# Nanobody substitutions at the surface of a HypC/HybG/HupF family chaperone

A phenylalanine on a β-strand marks the centre of this site on a HypC/HybG/HupF family hydrogenase formation chaperone. Side chains from CDR1, CDR3 and the framework of a nanobody (VHH) all converge on it. All structures and binding effects described here are predicted by computation, and none is measured.

Target sequence: MCLAYPGKVVKIDGNDGEVDFGGFTKKVNLMLMPEIKIGDYVLVHAGFAISKTTEEDAIETLTALKEIRDAFYEERREIHKEGV

Starting nanobody: EVQLVESGGGVVQPGGSLRLSCAASGFISNSLLLYWYRQAAGIERELIAAITKDGIAGYVDSVKGRFTISRDNSENTMYLQMNSLRAEDTGLYYCARNREGSGDPYDFDPDYLSWGQGTLVTVSS

Backbone model:
Amino acid sequence: MCLAYPGKVVKIDGNDGEVDFGGFTKKVNLMLMPEIKIGDYVLVHAGFAISKTTEEDAIETLTALKEIRDAFYEERREIHKEGV
Amino acid sequence: EVQLVESGGGVVQPGGSLRLSCAASGFISNSLLLYWYRQAAGIERELIAAITKDGIAGYVDSVKGRFTISRDNSENTMYLQMNSLRAEDTGLYYCARNREGSGDPYDFDPDYLSWGQGTLVTVSS
Repeated sequence: MCLAYPGKVVKIDGNDGEVDFGGFTKKVNLMLMPEIKIGDYVLVHAGFAISKTTEEDAIETLTALKEIRDAFYEERREIHKEGV
Repeated sequence: EVQLVESGGGVVQPGGSLRLSCAASGFISNSLLLYWYRQAAGIERELIAAITKDGIAGYVDSVKGRFTISRDNSENTMYLQMNSLRAEDTGLYYCARNREGSGDPYDFDPDYLSWGQGTLVTVSS
């Protein structure tokens, strides 16, 4: 199964949507999900919304991704501190 | 890289039907999304339909209700059934897939698609 990222639909214009990925917004094609409404959470692959997900599952996934990113940056800070 | 070959184009009168096929040289079961594009003379290629690995299909408004995209993962083939054809449907029809190991997962960028050579559809009386 290919990787898909969750986000919240914040704007809809025909087949074009804007999706918030927890700190940034991207233009996403909604043609596969014509019933999507503003406020819904979707899984996105290659710029397309490919399925609907729950708010709870989306937030859990976004929180986990943020924790991975934050751990990466903390590791980099530890390396630089030792060089001082 | 998987090669894509379109077929089934031809000349048809308005109101007629055609079925396009897209044969792949490799497994399409690994492609989460497959696409049909078309290109009329003097116009950029436009996306007209997409289908997920599980068969969820979507269409632009200009073809919705008239065109049906489908895929057969076991035959490595995608189809476009075109009904109620109109003169404005005339053009080259391309199938496409995302290139492996490229592109931004958040953004759609047609520069990261693999394309077939196209099959010509002419709708005229």

Residues are numbered sequentially along each chain, not by an antibody scheme. In the starting complex, the central phenylalanine, target F48, meets binder L33, Y35, L47 and F108. Around it, binder L32 and L33 rest against target H45 and I50, binder L47 reaches target M31, and binder T52 lies against target L32 and I50. In CDR3, P105 and Y106 cover target Y5, Y106 extends to target F21, F24 and K26, and D107 forms a salt bridge with that lysine.

Each trial makes one substitution in the parent, the best-ranked binder up to that point, and is compared with it.

## Trial 1: I51P

With I51P, predicted affinity for the target worsens sharply. Binder I51, in CDR2, only grazes target L32, yet the proline variant cannot be placed reliably on the target. Proline removes a backbone NH and restricts the chain, so the loss probably reflects a distorted CDR2 more than a missing contact.

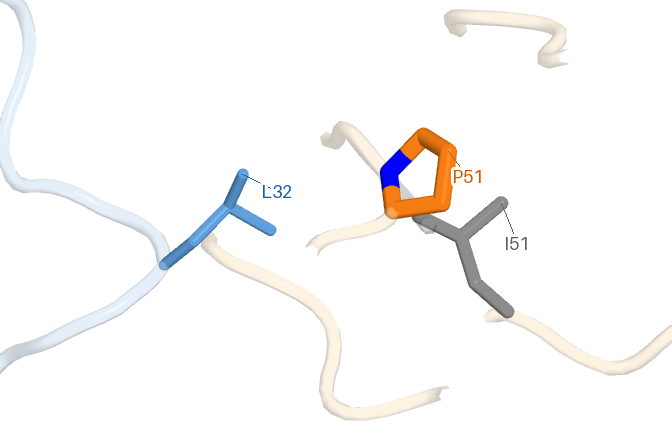
Binder I51P near target L32, with the variant laid onto the parent's pose, the old side chain in gray, the new one in orange and the target residue in blue. The close-ups each come from a single predicted structure, whose polar contacts are dashed; the text goes by what most predictions agree on, which may be fewer bonds.

## Trial 2: G58M

After G58M, the binder is expected to show a large loss in affinity relative to the parent. G58, in CDR2, lies just within reach of target M31 and L32, and the methionine variant has no well-defined binding mode. Glycine may allow a close approach that a long side chain obstructs.

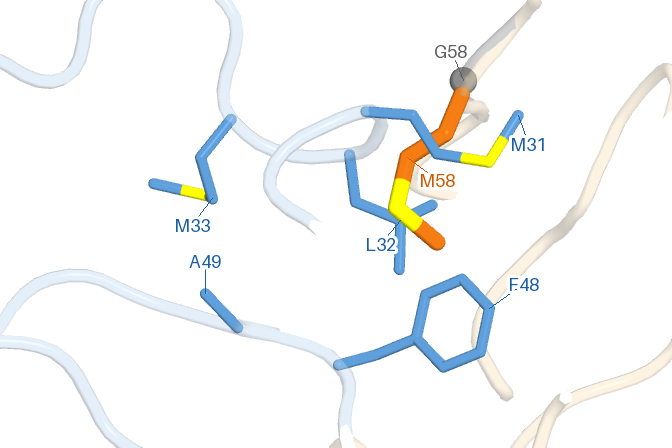
Binder G58M laid onto the parent's pose, with target M31, L32, M33, F48 and A49.

## Trial 3: I56F

The change I56F leaves the binder's modelled hold on the target about as tight as before. Both isoleucine and phenylalanine at this CDR2 position make only glancing contact with target L32. The larger ring appears to find no additional surface to cover, and the substitution is not kept.

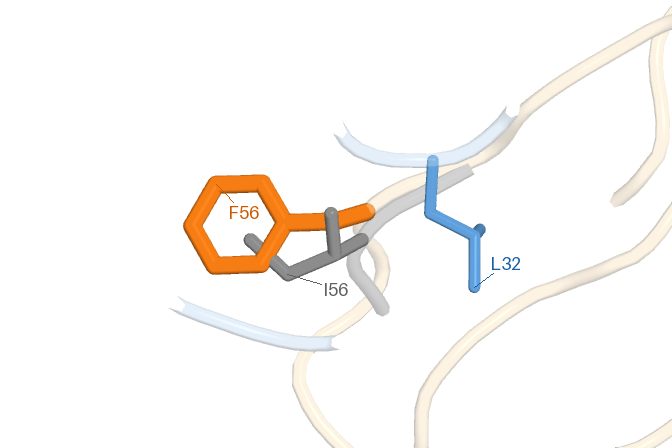
Binder I56F beside target L32.

## Trial 4: G58L

With G58L, computed affinity worsens. The glycine's light contact with target M31 and L32 gives way to an uncertain placement of the whole binder. Leucine costs less than methionine, but both results suggest too little room for a bulky side chain, even a hydrophobic one next to hydrophobic target residues.

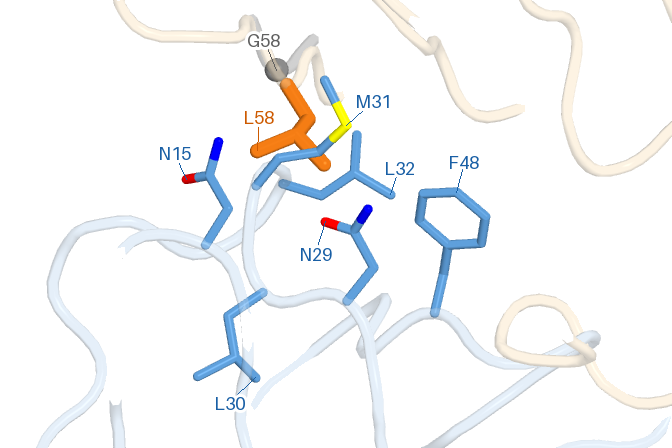
Binder G58L laid onto the parent's pose, with target N15, N29, L30, M31, L32 and F48.

## Trial 5: D107T

After D107T, the binder shows a predicted gain in affinity over the parent. The CDR3 aspartate forms a salt bridge with target K26, whereas threonine only brushes target K26, A46 and G47. These contacts alone do not explain the gain. One possibility is that the ion pair does not repay the cost of stripping water from the carboxylate, a cost that is lower for neutral threonine. D107T is carried forward.

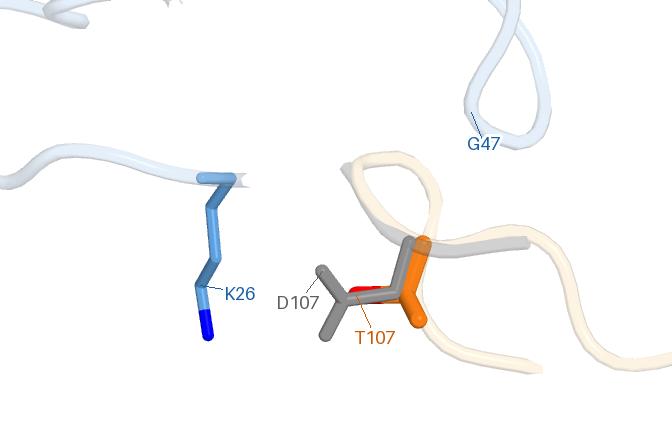
Binder D107T with target K26 and G47.

## Trial 6: T52R

The change T52R makes the predicted hold much looser. T52, in CDR2, fits against target L32 and I50, and the arginine variant finds no convincing position on the target. A long, charged side chain is probably hard to accommodate where a compact one meets two aliphatic residues.

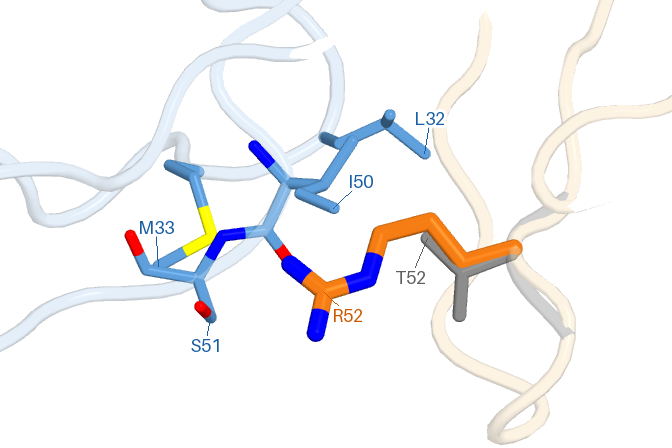
Binder T52R laid onto the parent's pose, with target L32, M33, I50 and S51.

## Trial 7: I56S

With I56S, modelled affinity declines. Serine, like isoleucine, makes marginal contact with target L32, so the contacts offer no clear cause. Because phenylalanine is tolerated here, this CDR2 position may need nonpolar bulk, either to shelter the edge of the interface or to support its own loop.

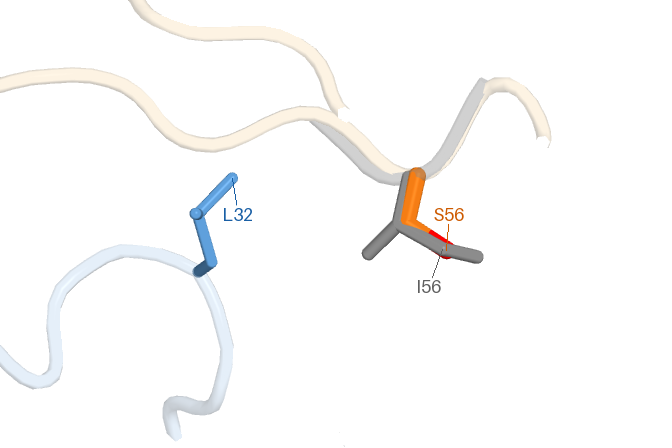
Binder I56S beside target L32.

## Trial 8: I51L

After I51L, the binder is predicted to lose affinity relative to the parent. Isoleucine touches target L32 lightly, while leucine makes no consistent contact with the target. The two residues are isomers with similar hydrophobicity, which points to shape: moving the branch away from the β-carbon may alter how CDR2 is held.

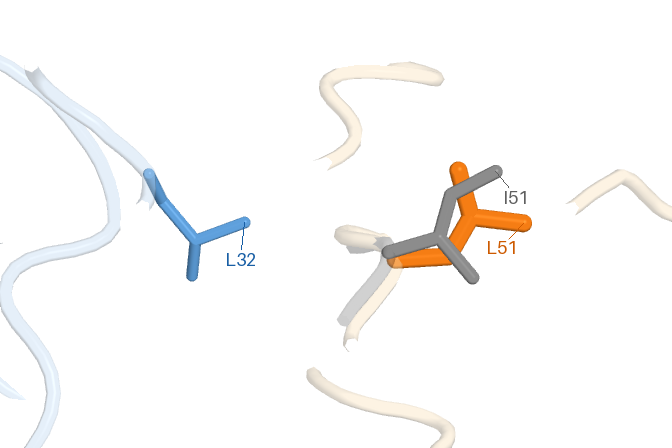
Binder I51L beside target L32.

## Trial 9: L32I

The change L32I, in the binder's CDR1, tightens the computed hold on the target. In the parent, this leucine rests against target H45. Isoleucine keeps that contact and also reaches target L3. The added nonpolar contact plausibly accounts for the gain, which comes with no increase in side-chain size. L32I joins D107T in the parent.

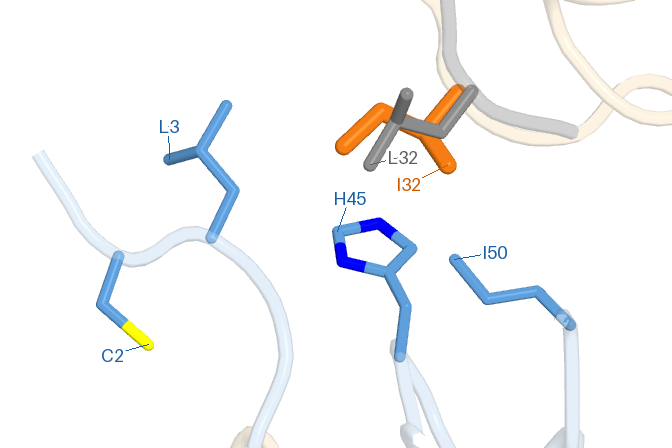
Binder L32I with target C2, L3, H45 and I50.

## Trial 10: F108H

With F108H, predicted affinity improves. Both rings at this CDR3 position lie against target F48, so the contacts leave the difference unexplained. Histidine retains a flat aromatic face but is smaller and more polar, which may suit a position close to the backbone of the target's A46–G47 loop. The parent becomes L32I/D107T/F108H.

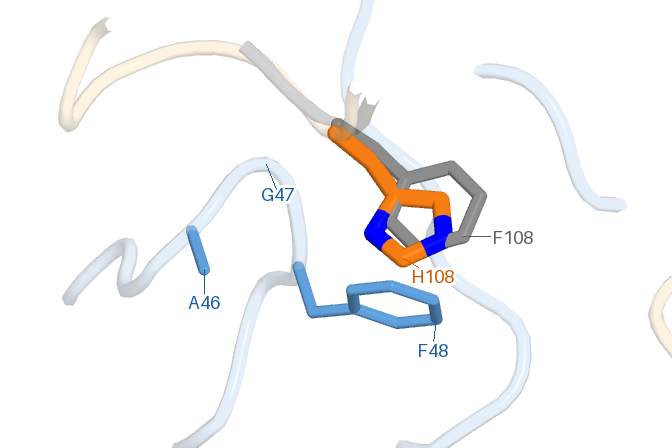
Binder F108H with target A46, G47 and F48.

## Trial 11: T52R

After T52R, now made in the updated parent, the binder shows a large loss in predicted affinity. The threonine's contacts with target L32 and I50 disappear, and the binder adopts a different pose in which arginine merely skims target P34. A similar penalty in two backgrounds supports the inference that arginine does not fit this part of the site.

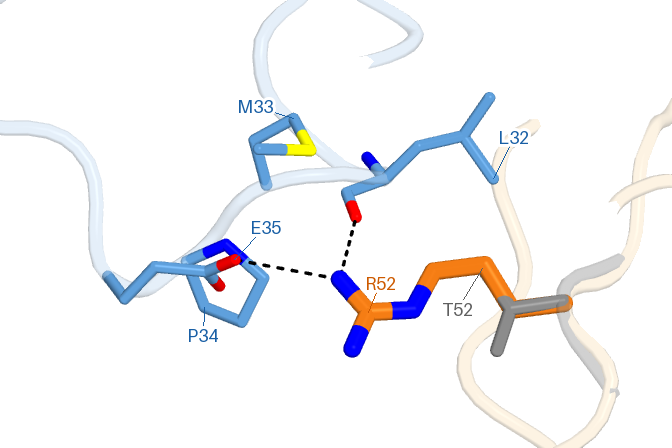
Binder T52R, with the parent laid onto the new pose and target L32, M33, P34 and E35 drawn.

## Trial 12: H108T

The change H108T loosens the modelled hold. Threonine still contacts target F48 and adds hydrogen bonding to the backbone of target A46, including a bond between the two main chains. These bonds apparently do not compensate for the missing ring, perhaps because they largely replace bonds to water while threonine offers a poorer face to F48.

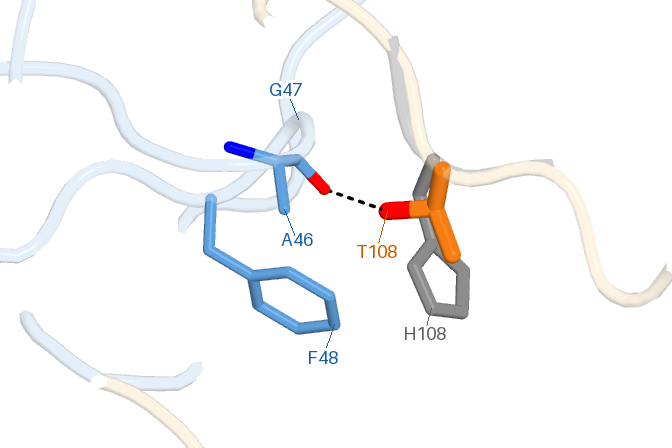
Binder H108T with target A46, G47 and F48.

## Trial 13: H108G

With H108G, computed affinity falls. Glycine forms a main-chain hydrogen bond with target A46 but gives up the contact with target F48, and binder Y106 no longer rests against target K26. Added flexibility in CDR3 may spread the effect to this neighbour. As with threonine, a backbone bond seems a poor exchange for the ring.

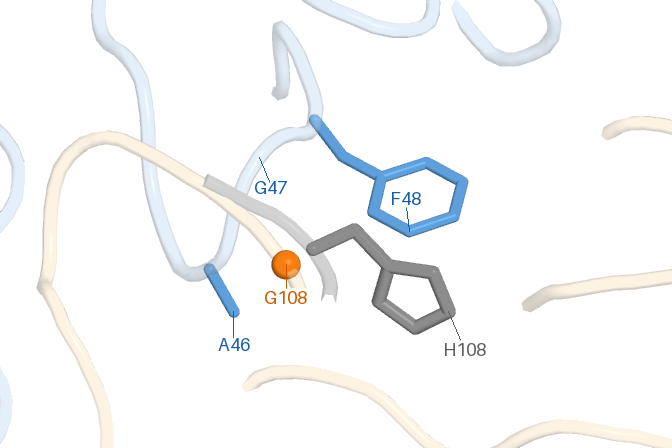
Binder H108G with target A46, G47 and F48.

## Trial 14: I51V

After I51V, the binder is expected to show roughly the same affinity as the parent. Valine preserves the faint contact with target L32. It shares β-branching with isoleucine, which leucine and proline lack, so that feature may be what supports CDR2. The parent retains I51.

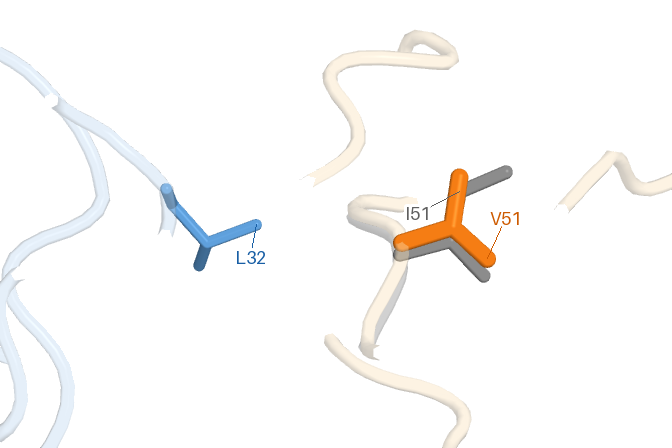
Binder I51V beside target L32.

## Trial 15: I51L

The change I51L, repeated in the current parent, leaves the predicted hold looser. Once more, the slight contact with target L32 is lost and no stable contact replaces it. Since the smaller valine is tolerated in this same background, branching appears to matter more than volume.

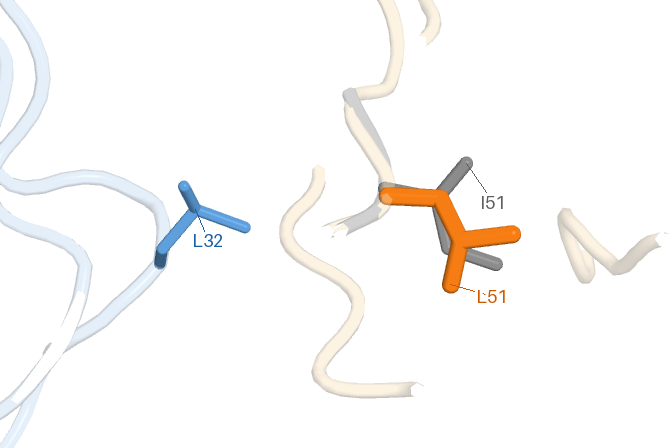
Binder I51L with target L32.

## Trial 16: Y35Q

With Y35Q, predicted affinity worsens. The CDR1 tyrosine lies against target F48, which glutamine scarcely reaches. Binder L33 also loses its contacts with target H45 and I50. The aromatic ring therefore seems both to cover F48 and to help seat the neighbouring part of CDR1.

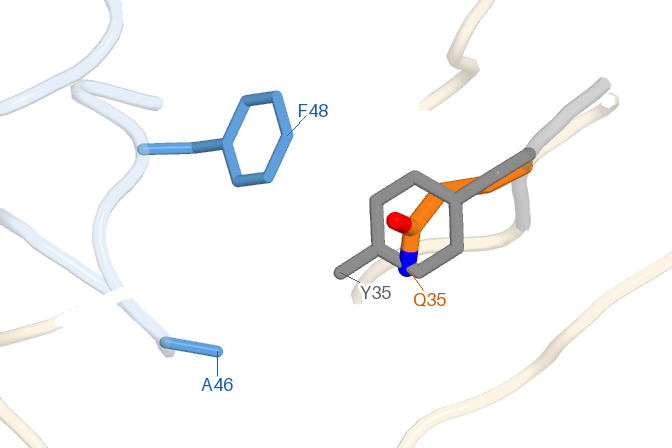
Binder Y35Q with target A46 and F48.

## Trial 17: P105Y

After P105Y, the binder shows a loss in computed affinity relative to the parent. Tyrosine keeps the proline's contact with target Y5 and its main-chain hydrogen bond to target A46. It adds a main-chain bond to target G47, and binder H108 gains one to A46. The contacts do not account for the loss. Proline may hold CDR3 in a shape suited to the site, an advantage that the extra bonds fail to replace.

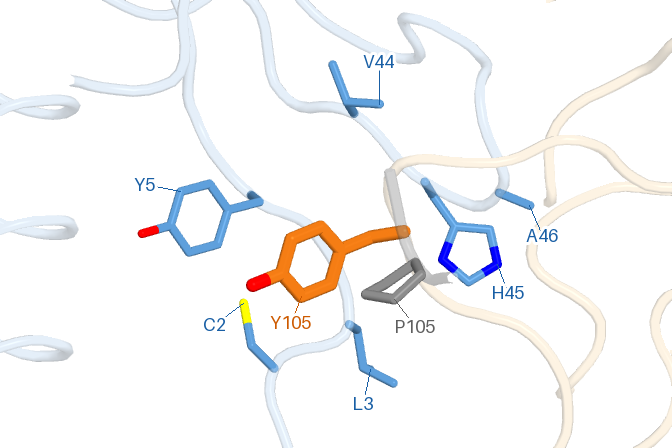
Binder P105Y with target C2, L3, Y5, V44, H45 and A46.

## L32I/D107T/F108H and the preferences of the site

The best-ranked design of the series is L32I/D107T/F108H. Its predicted binding is far stronger than that of the starting nanobody, although confidence in the modelled interface is moderate.

Final nanobody: EVQLVESGGGVVQPGGSLRLSCAASGFISNSILLYWYRQAAGIERELIAAITKDGIAGYVDSVKGRFTISRDNSENTMYLQMNSLRAEDTGLYYCARNREGSGDPYTHDPDYLSWGQGTLVTVSS

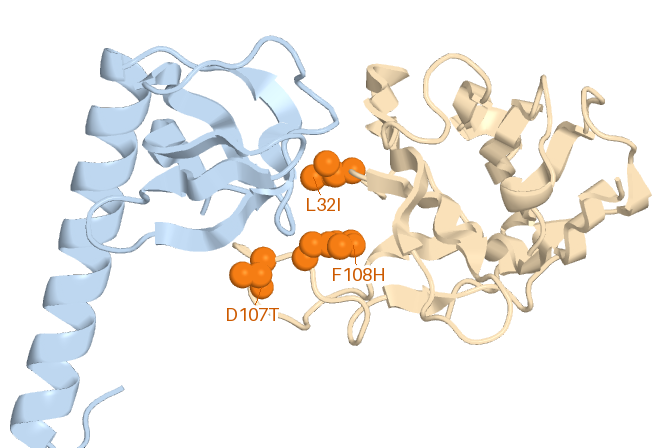
The whole final complex, with the target in pale blue, the binder in pale orange and the side chains that differ from the start as orange spheres.

The predictions favor a binder that surrounds target F48 with rings and aliphatic side chains, supplied here by L33, Y35, L47 and H108. Tyrosine is preferred to glutamine at binder position 35, and histidine to phenylalanine, threonine or glycine at 108. At position 32, isoleucine spans target L3 and H45 and is preferred to leucine.

In CDR3, the favored arrangement keeps proline at 105, against target Y5 and the A46 backbone, and places neutral threonine at 107. Binder Y106 covers target Y5, F21, F24 and K26, and in the final model binder D104 forms the salt bridge with K26. The roles of binder L33, L47, D104 and Y106 rest on modelled contacts alone, since none is substituted.

In CDR2, the predictions favor compact threonine at 52 against target L32 and I50, glycine at 58, a β-branched aliphatic residue at 51 and a sizeable hydrophobic residue at 56. They argue against arginine at 52, bulky residues at 58, proline or leucine at 51 and serine at 56. They also disfavor giving up P105 or the ring of H108, even when the replacement brings additional hydrogen bonds to the target's backbone.